Side-chain replacements in a minibinder against a head decoration protein

The target is the head decoration protein from the Rhizobium/Agrobacterium group.

Target sequence: MNRVAAAFILSTARSDRSYSTVTLKESETEYVSGEVVVAEYEEAVSASGDFDTPTGLWVAATSVPAADFEGYAKVKAAFLVRPTLATDGDINELVVDQDAEVRTSDTTLSALSAPAKALIVAAVEAAGIKLR

Starting minibinder sequence: SEEFYRAQREETLLEVAGIESTADRIETLENFYETNAGDLEVYEKKYAEYLAKGNEKKAAKIKSFVEMTKIGMEVLEEVIEELEAQLERELNN

All structures and binding effects here are computed rather than measured, and may be mistaken.

The first candidate changes Gly72 to Trp in the binder's third helix, where the glycine only grazes target Ala114. It is predicted to bind far worse, and the model cannot place it on the target with any confidence. The likely trouble is space, since an indole ring needs far more room than glycine. The starting design remains the incumbent.

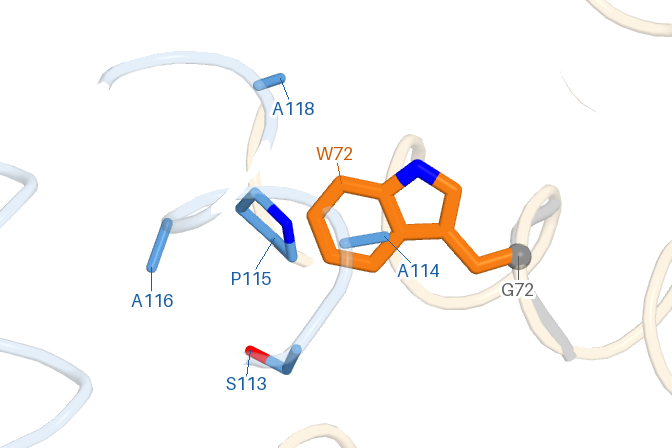
Gly72 to Trp overlaid on the incumbent's pose, with the old residue in gray, the new one in orange, and target Ser113, Ala114, Pro115, Ala116 and Ala118 in blue. The close-ups each come from a single predicted structure, whose polar contacts are dashed; the description keeps to bonds found in a majority of the models.

Earlier in the same helix comes Ile62 to Ser, at a position where the isoleucine rests against target Glu70. This replacement is predicted to boost binding greatly. The serine hydrogen-bonds to Glu70 through both its side chain and its backbone, and a small hydroxyl is probably a better neighbor for an acid than a branched hydrocarbon. The surroundings adjust too. Binder Phe4 gains contact with target Ala118, and binder Val42 with target Ala66 and Ala67, while a few contacts lapse, including the salt bridge from binder Lys58 to Glu70. Ser62 is carried forward.

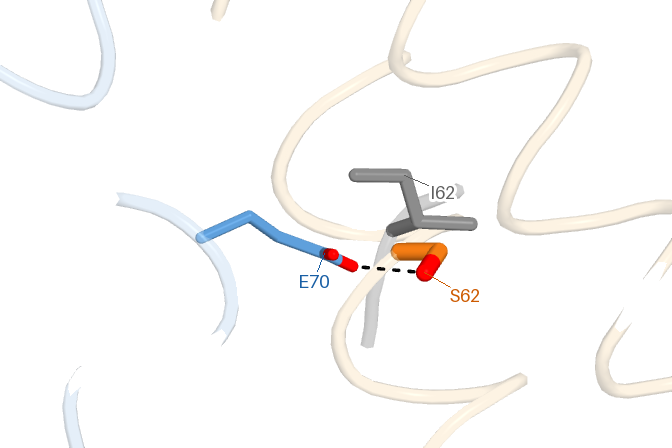
Ile62 to Ser, beside target Glu70.

In the first helix, Glu15 to Val replaces a residue that lies against target Ser110 and Lys117 and forms a salt bridge with the lysine. By the model, this candidate is much less likely to bind. The binder docks differently, with its Val15 leaning on target Tyr19 and making a backbone hydrogen bond to it. Valine cannot pair with a charge, which suggests that the salt bridge helps hold the original arrangement.

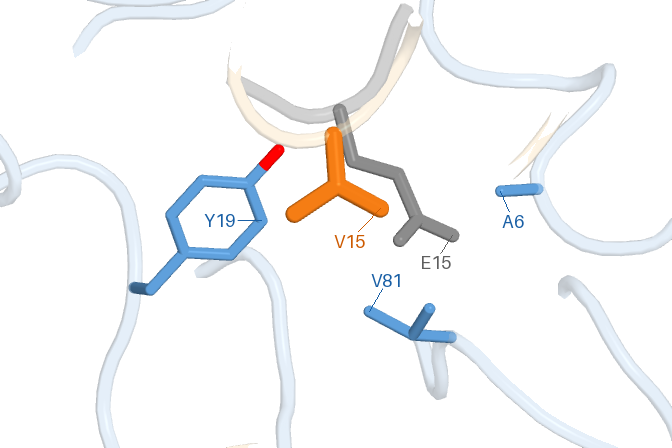
Glu15 to Val near target Ala6, Tyr19 and Val81, with the incumbent overlaid on the candidate's pose.

Tyr43 to Phe takes the hydroxyl off a second-helix ring that sits against target Ala66, Glu70 and Pro115. The replacement is predicted to diminish binding. Phenylalanine still meets Ala66 and Pro115 but no longer touches Glu70, so tyrosine's polar tip may help the ring span this partly polar patch.

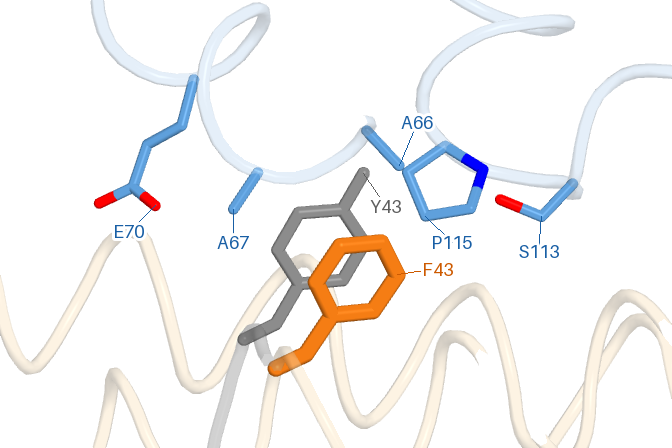
Tyr43 to Phe, among target Ala66, Ala67, Glu70, Ser113 and Pro115.

The next candidate combines Asn36 to His in the second helix with Met68 to Lys in the third. The asparagine contacts target Ser113 and hydrogen-bonds to the backbone of target Ala114, while the methionine lies on target Pro115. Together they are predicted to be severely damaging, and no reliable pose emerges. Histidine may not reproduce the amide's hydrogen-bond geometry, and lysine brings a charge to a nonpolar ring, but either or both could be responsible.

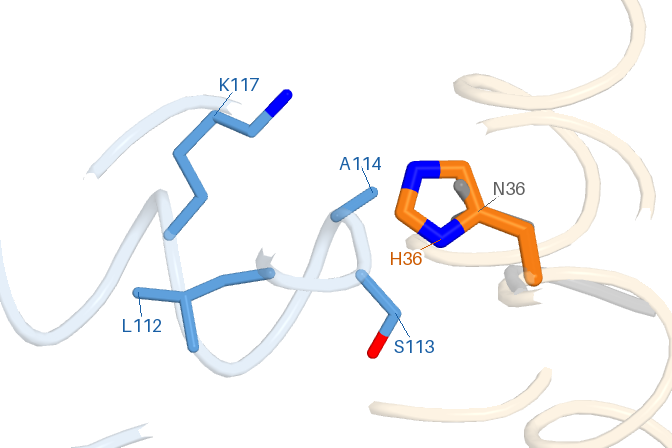
Asn36 to His overlaid on the incumbent's pose, with target Leu112, Ser113, Ala114 and Lys117.

Phe65 to Met alters a third-helix residue that touches target Glu70, Pro115 and Leu119. Predicted binding is far worse. Methionine keeps the contacts with Glu70 and Pro115 but loses Leu119. A thin, flexible chain presumably fills this space less well than a broad, rigid ring, even though both are hydrophobic.

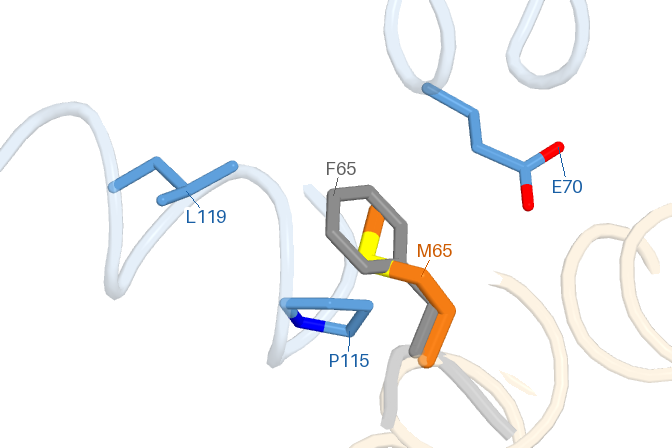
Phe65 to Met, with target Glu70, Pro115 and Leu119.

Asp39 to Gln in the second helix arrives together with Thr69 to Trp in the third. The aspartate touches target Ala66 and Ser113 and hydrogen-bonds to the serine, and the threonine rests on target Pro115. The pair is predicted to diminish binding sharply. The binder moves, so that its Gln39 contacts target Leu85 and bonds to that residue's backbone, while its Trp69 lies against target Arg82 and Glu93 and bonds to the backbone of target Pro83. Both side chains have grown, and one or both may no longer fit the original site. New contacts in a different pose are not in themselves a sign of progress.

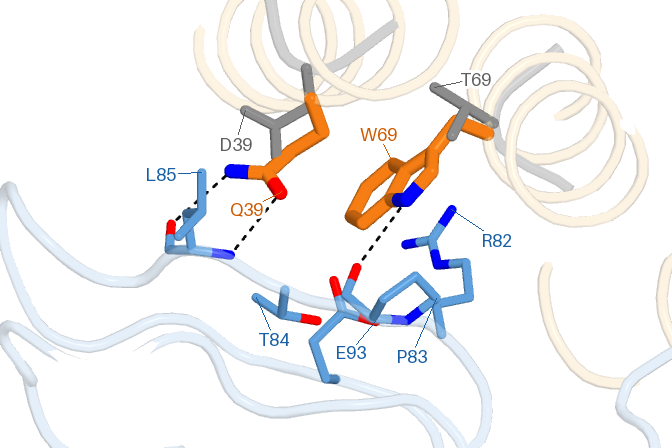
Asp39 to Gln and Thr69 to Trp near target Arg82, Pro83, Thr84, Leu85 and Glu93, with the incumbent overlaid on the candidate's pose.

Back in the first helix, a candidate pairs Glu11 to Gln with Glu15 to Asp. Both glutamates touch target Lys117, with Glu15 supplying the salt bridge and also meeting target Ser110. This candidate is more likely to bind, by the model, and becomes the incumbent. Gln11 stays against the lysine, Asp15 preserves the salt bridge and the Ser110 contact, and binder Phe32 now reaches target Ala111. A single, shorter acid may be enough to hold the lysine, though the contacts change little and neither replacement can be credited alone.

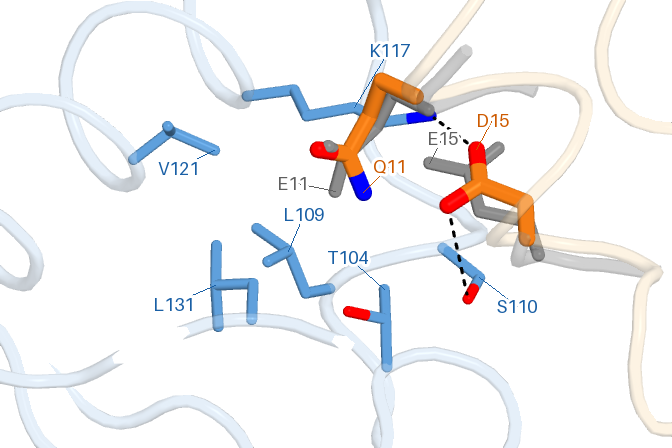
Glu11 to Gln and Glu15 to Asp, with target Thr104, Leu109, Ser110, Lys117, Val121 and Leu131.

Val42 to Gly removes a second-helix side chain that sits on target Ala66 and Ala67. The candidate is predicted to bind worse. Glycine makes no lasting contact with the target, and binder Lys61 trades its hydrogen bond to the backbone of target Tyr72 for packing against target Glu70. Uncovering the two alanines is the probable cost, and glycine may also loosen the helix.

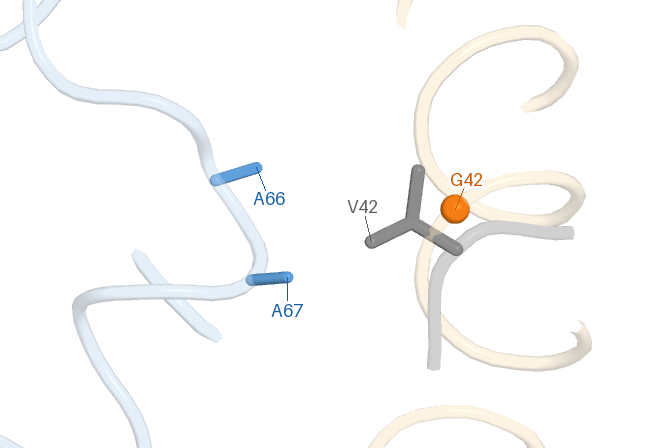
Val42 to Gly, opposite target Ala66 and Ala67.

Asp15 to Ile is then tried with Phe32 to Leu. The aspartate contacts target Ser110 and pairs with target Lys117, while the phenylalanine, in the second helix, covers target Ser110 and Ala111. The model finds this combination far less likely to bind. The binder again docks differently, with its Ile15 against target Tyr19 and Val81, a backbone hydrogen bond to that tyrosine, and its Leu32 on target Leu94. The two effects cannot be separated, but the resemblance to Glu15 to Val points toward the missing acid.

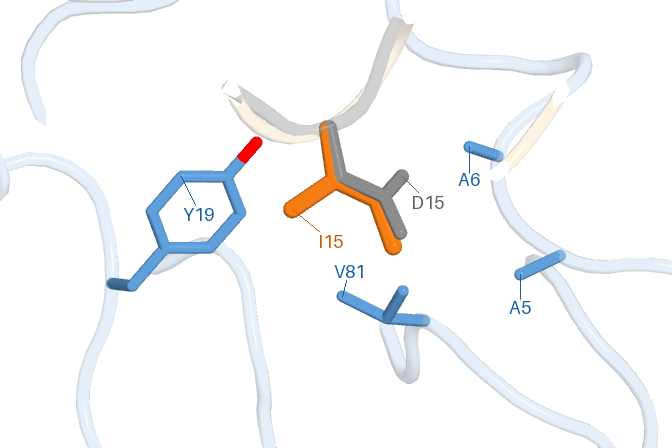
Asp15 to Ile near target Ala5, Ala6, Tyr19 and Val81, with the incumbent overlaid on the candidate's pose.

Lys61 to Met concerns a third-helix lysine that hydrogen-bonds to the target backbone at Glu70 and Tyr72. The replacement is predicted to be tolerated, with binding about level, and the incumbent stays. Methionine gives up those bonds and lies against Glu70 instead, and binder Ser62 loses its backbone bond to that glutamate. Perhaps the new packing offsets the losses, or those bonds contribute little.

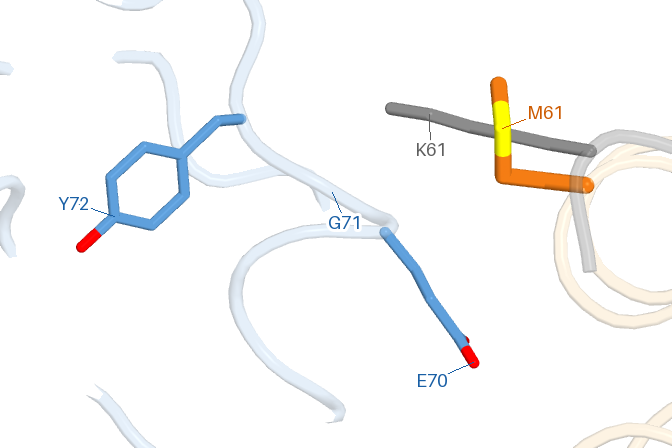
Lys61 to Met, beside target Glu70, Gly71 and Tyr72.

With Phe32 to Ser, the second-helix ring covering target Ser110 and Ala111 gives way to a small polar group. This is predicted to be advantageous. The serine hydrogen-bonds to the backbone of Ser110, and the first helix engages more widely, with binder Gln8 meeting target Ala114 and binder Leu14 reaching target Thr104 and Leu131. A plausible reading is that the smaller residue satisfies a backbone polar group while letting the neighboring helix settle closer. Ser32 joins the incumbent.

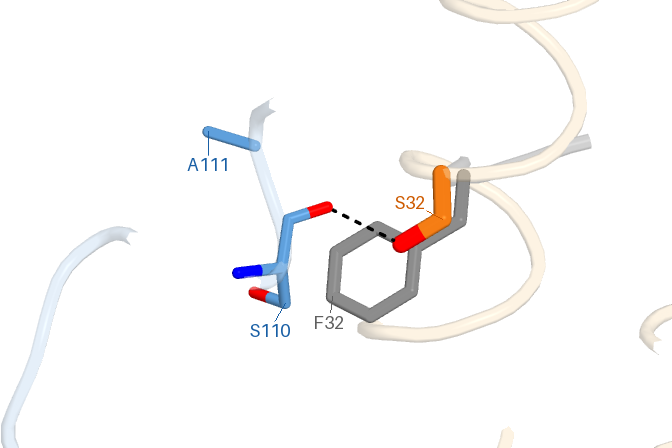
Phe32 to Ser, with target Ser110 and Ala111.

Farther along the second helix, Lys46 to Trp changes a residue that leans on target Ala67. It is predicted to be highly damaging, and the model settles on no trustworthy pose. There are thus no contacts to explain the result, though a rigid indole may crowd a spot where lysine can bend away.

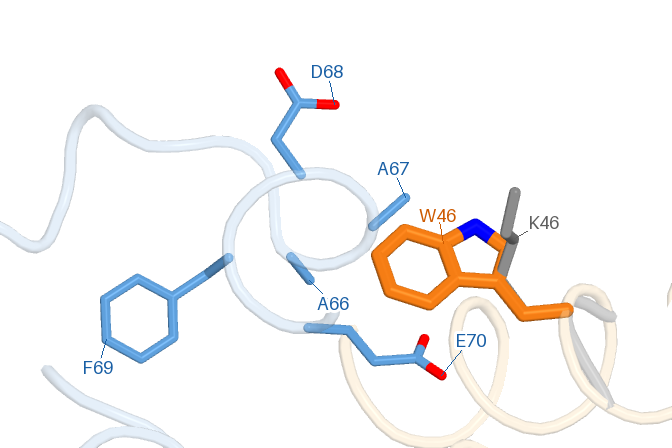
Lys46 to Trp overlaid on the incumbent's pose, with target Ala66, Ala67, Asp68, Phe69 and Glu70.

Another candidate makes two first-helix replacements, Gln11 to Met and Val16 to Asn. The glutamine lies against target Lys117, and the valine just brushes target Ser105. Binding is predicted to be much worse, again without a dependable placement. Methionine removes a polar group beside the lysine, and asparagine is a poor helix former that could disturb the binder's own packing, but both explanations are conjecture.

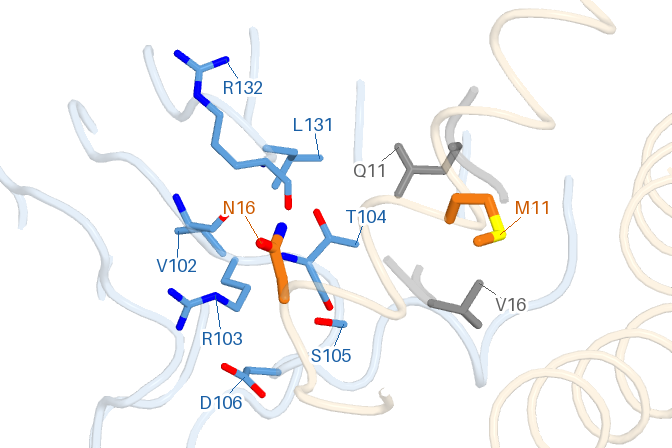
Gln11 to Met and Val16 to Asn overlaid on the incumbent's pose, with target Val102 through Asp106, Leu131 and Arg132.

Thr35 to Val swaps a hydroxyl for a methyl in the second helix, where the threonine only skims target Ala111, Leu112 and Ser113. By the model, the candidate is about as likely to bind as the incumbent, which is retained. Valine makes firmer contact with the same residues, but the two side chains are so alike in shape that the added packing seems to count for little.

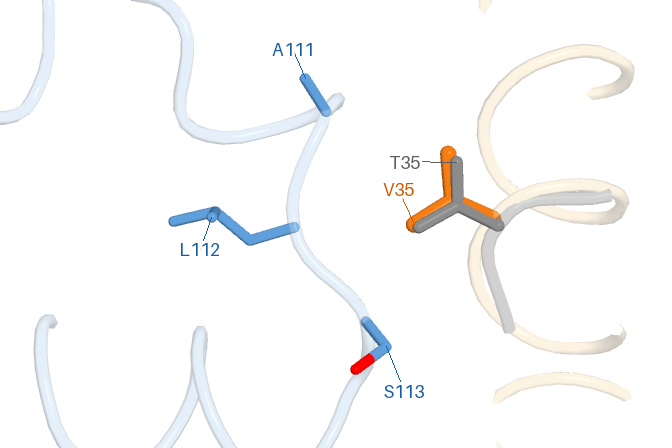
Thr35 to Val, alongside target Ala111, Leu112 and Ser113.

Asp39 to Met is paired with Lys61 to Arg. In the incumbent, the aspartate touches target Ala66 and Ser113 and hydrogen-bonds to the latter, while the lysine bonds to the backbone of target Glu70. The combination is predicted to diminish binding. Methionine keeps the packing without the hydrogen bond, and arginine keeps its backbone bond and adds packing against Glu70. Binder Tyr43 picks up a bond to target Ser113, but binder Val42 leaves target Ala66 and Ala67, and binder Ser62 loses its backbone bond to Glu70. Since position 61 accepts methionine, suspicion falls on the loss of Asp39, although no candidate tests that alone.

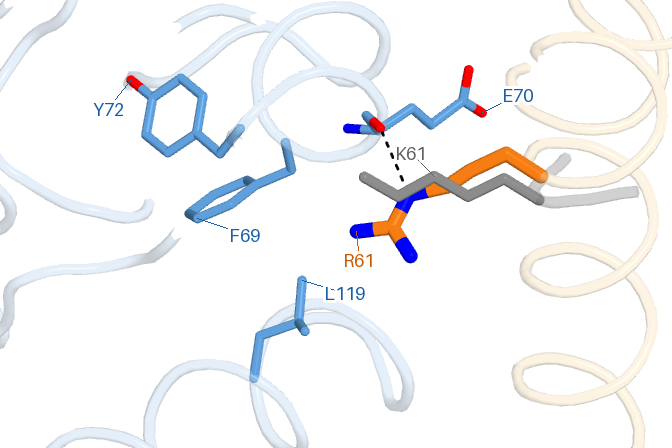
Lys61 to Arg, with target Phe69, Glu70, Tyr72 and Leu119.

The best design overall carries Glu11 to Gln, Glu15 to Asp, Phe32 to Ser and Ile62 to Ser. It is predicted to bind far better than the start, with a confidently modelled interface.

Final sequence: SEEFYRAQREQTLLDVAGIESTADRIETLENSYETNAGDLEVYEKKYAEYLAKGNEKKAAKSKSFVEMTKIGMEVLEEVIEELEAQLERELNN

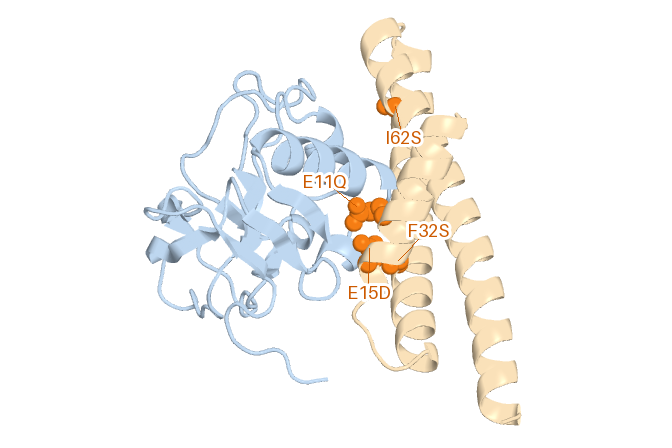
The whole final complex, with the target in pale blue, the binder in pale orange and the side chains that differ from the start as orange spheres.

Against this target, the predictions favor short polar side chains at several binder positions: an acid at 15 to pair with target Lys117, serine at 32 for the backbone of target Ser110, and serine at 62 for target Glu70. They also support Gln11 beside that lysine, and Asn36 and Asp39 facing target Ser113 and Ala114, although this evidence comes only from paired replacements. Across target Ala66, Ala67 and Pro115, they favor the packing supplied by binder Val42 and the aromatic rings of binder Tyr43 and Phe65, probably helped by its Met68 and Thr69. Binder positions 35 and 61 look more forgiving, accepting valine and methionine respectively. The predictions argue against a hydrophobic residue in place of the acid at 15, against trimming the side chains at 42, 43 or 65, and against tryptophan at 46 or 72.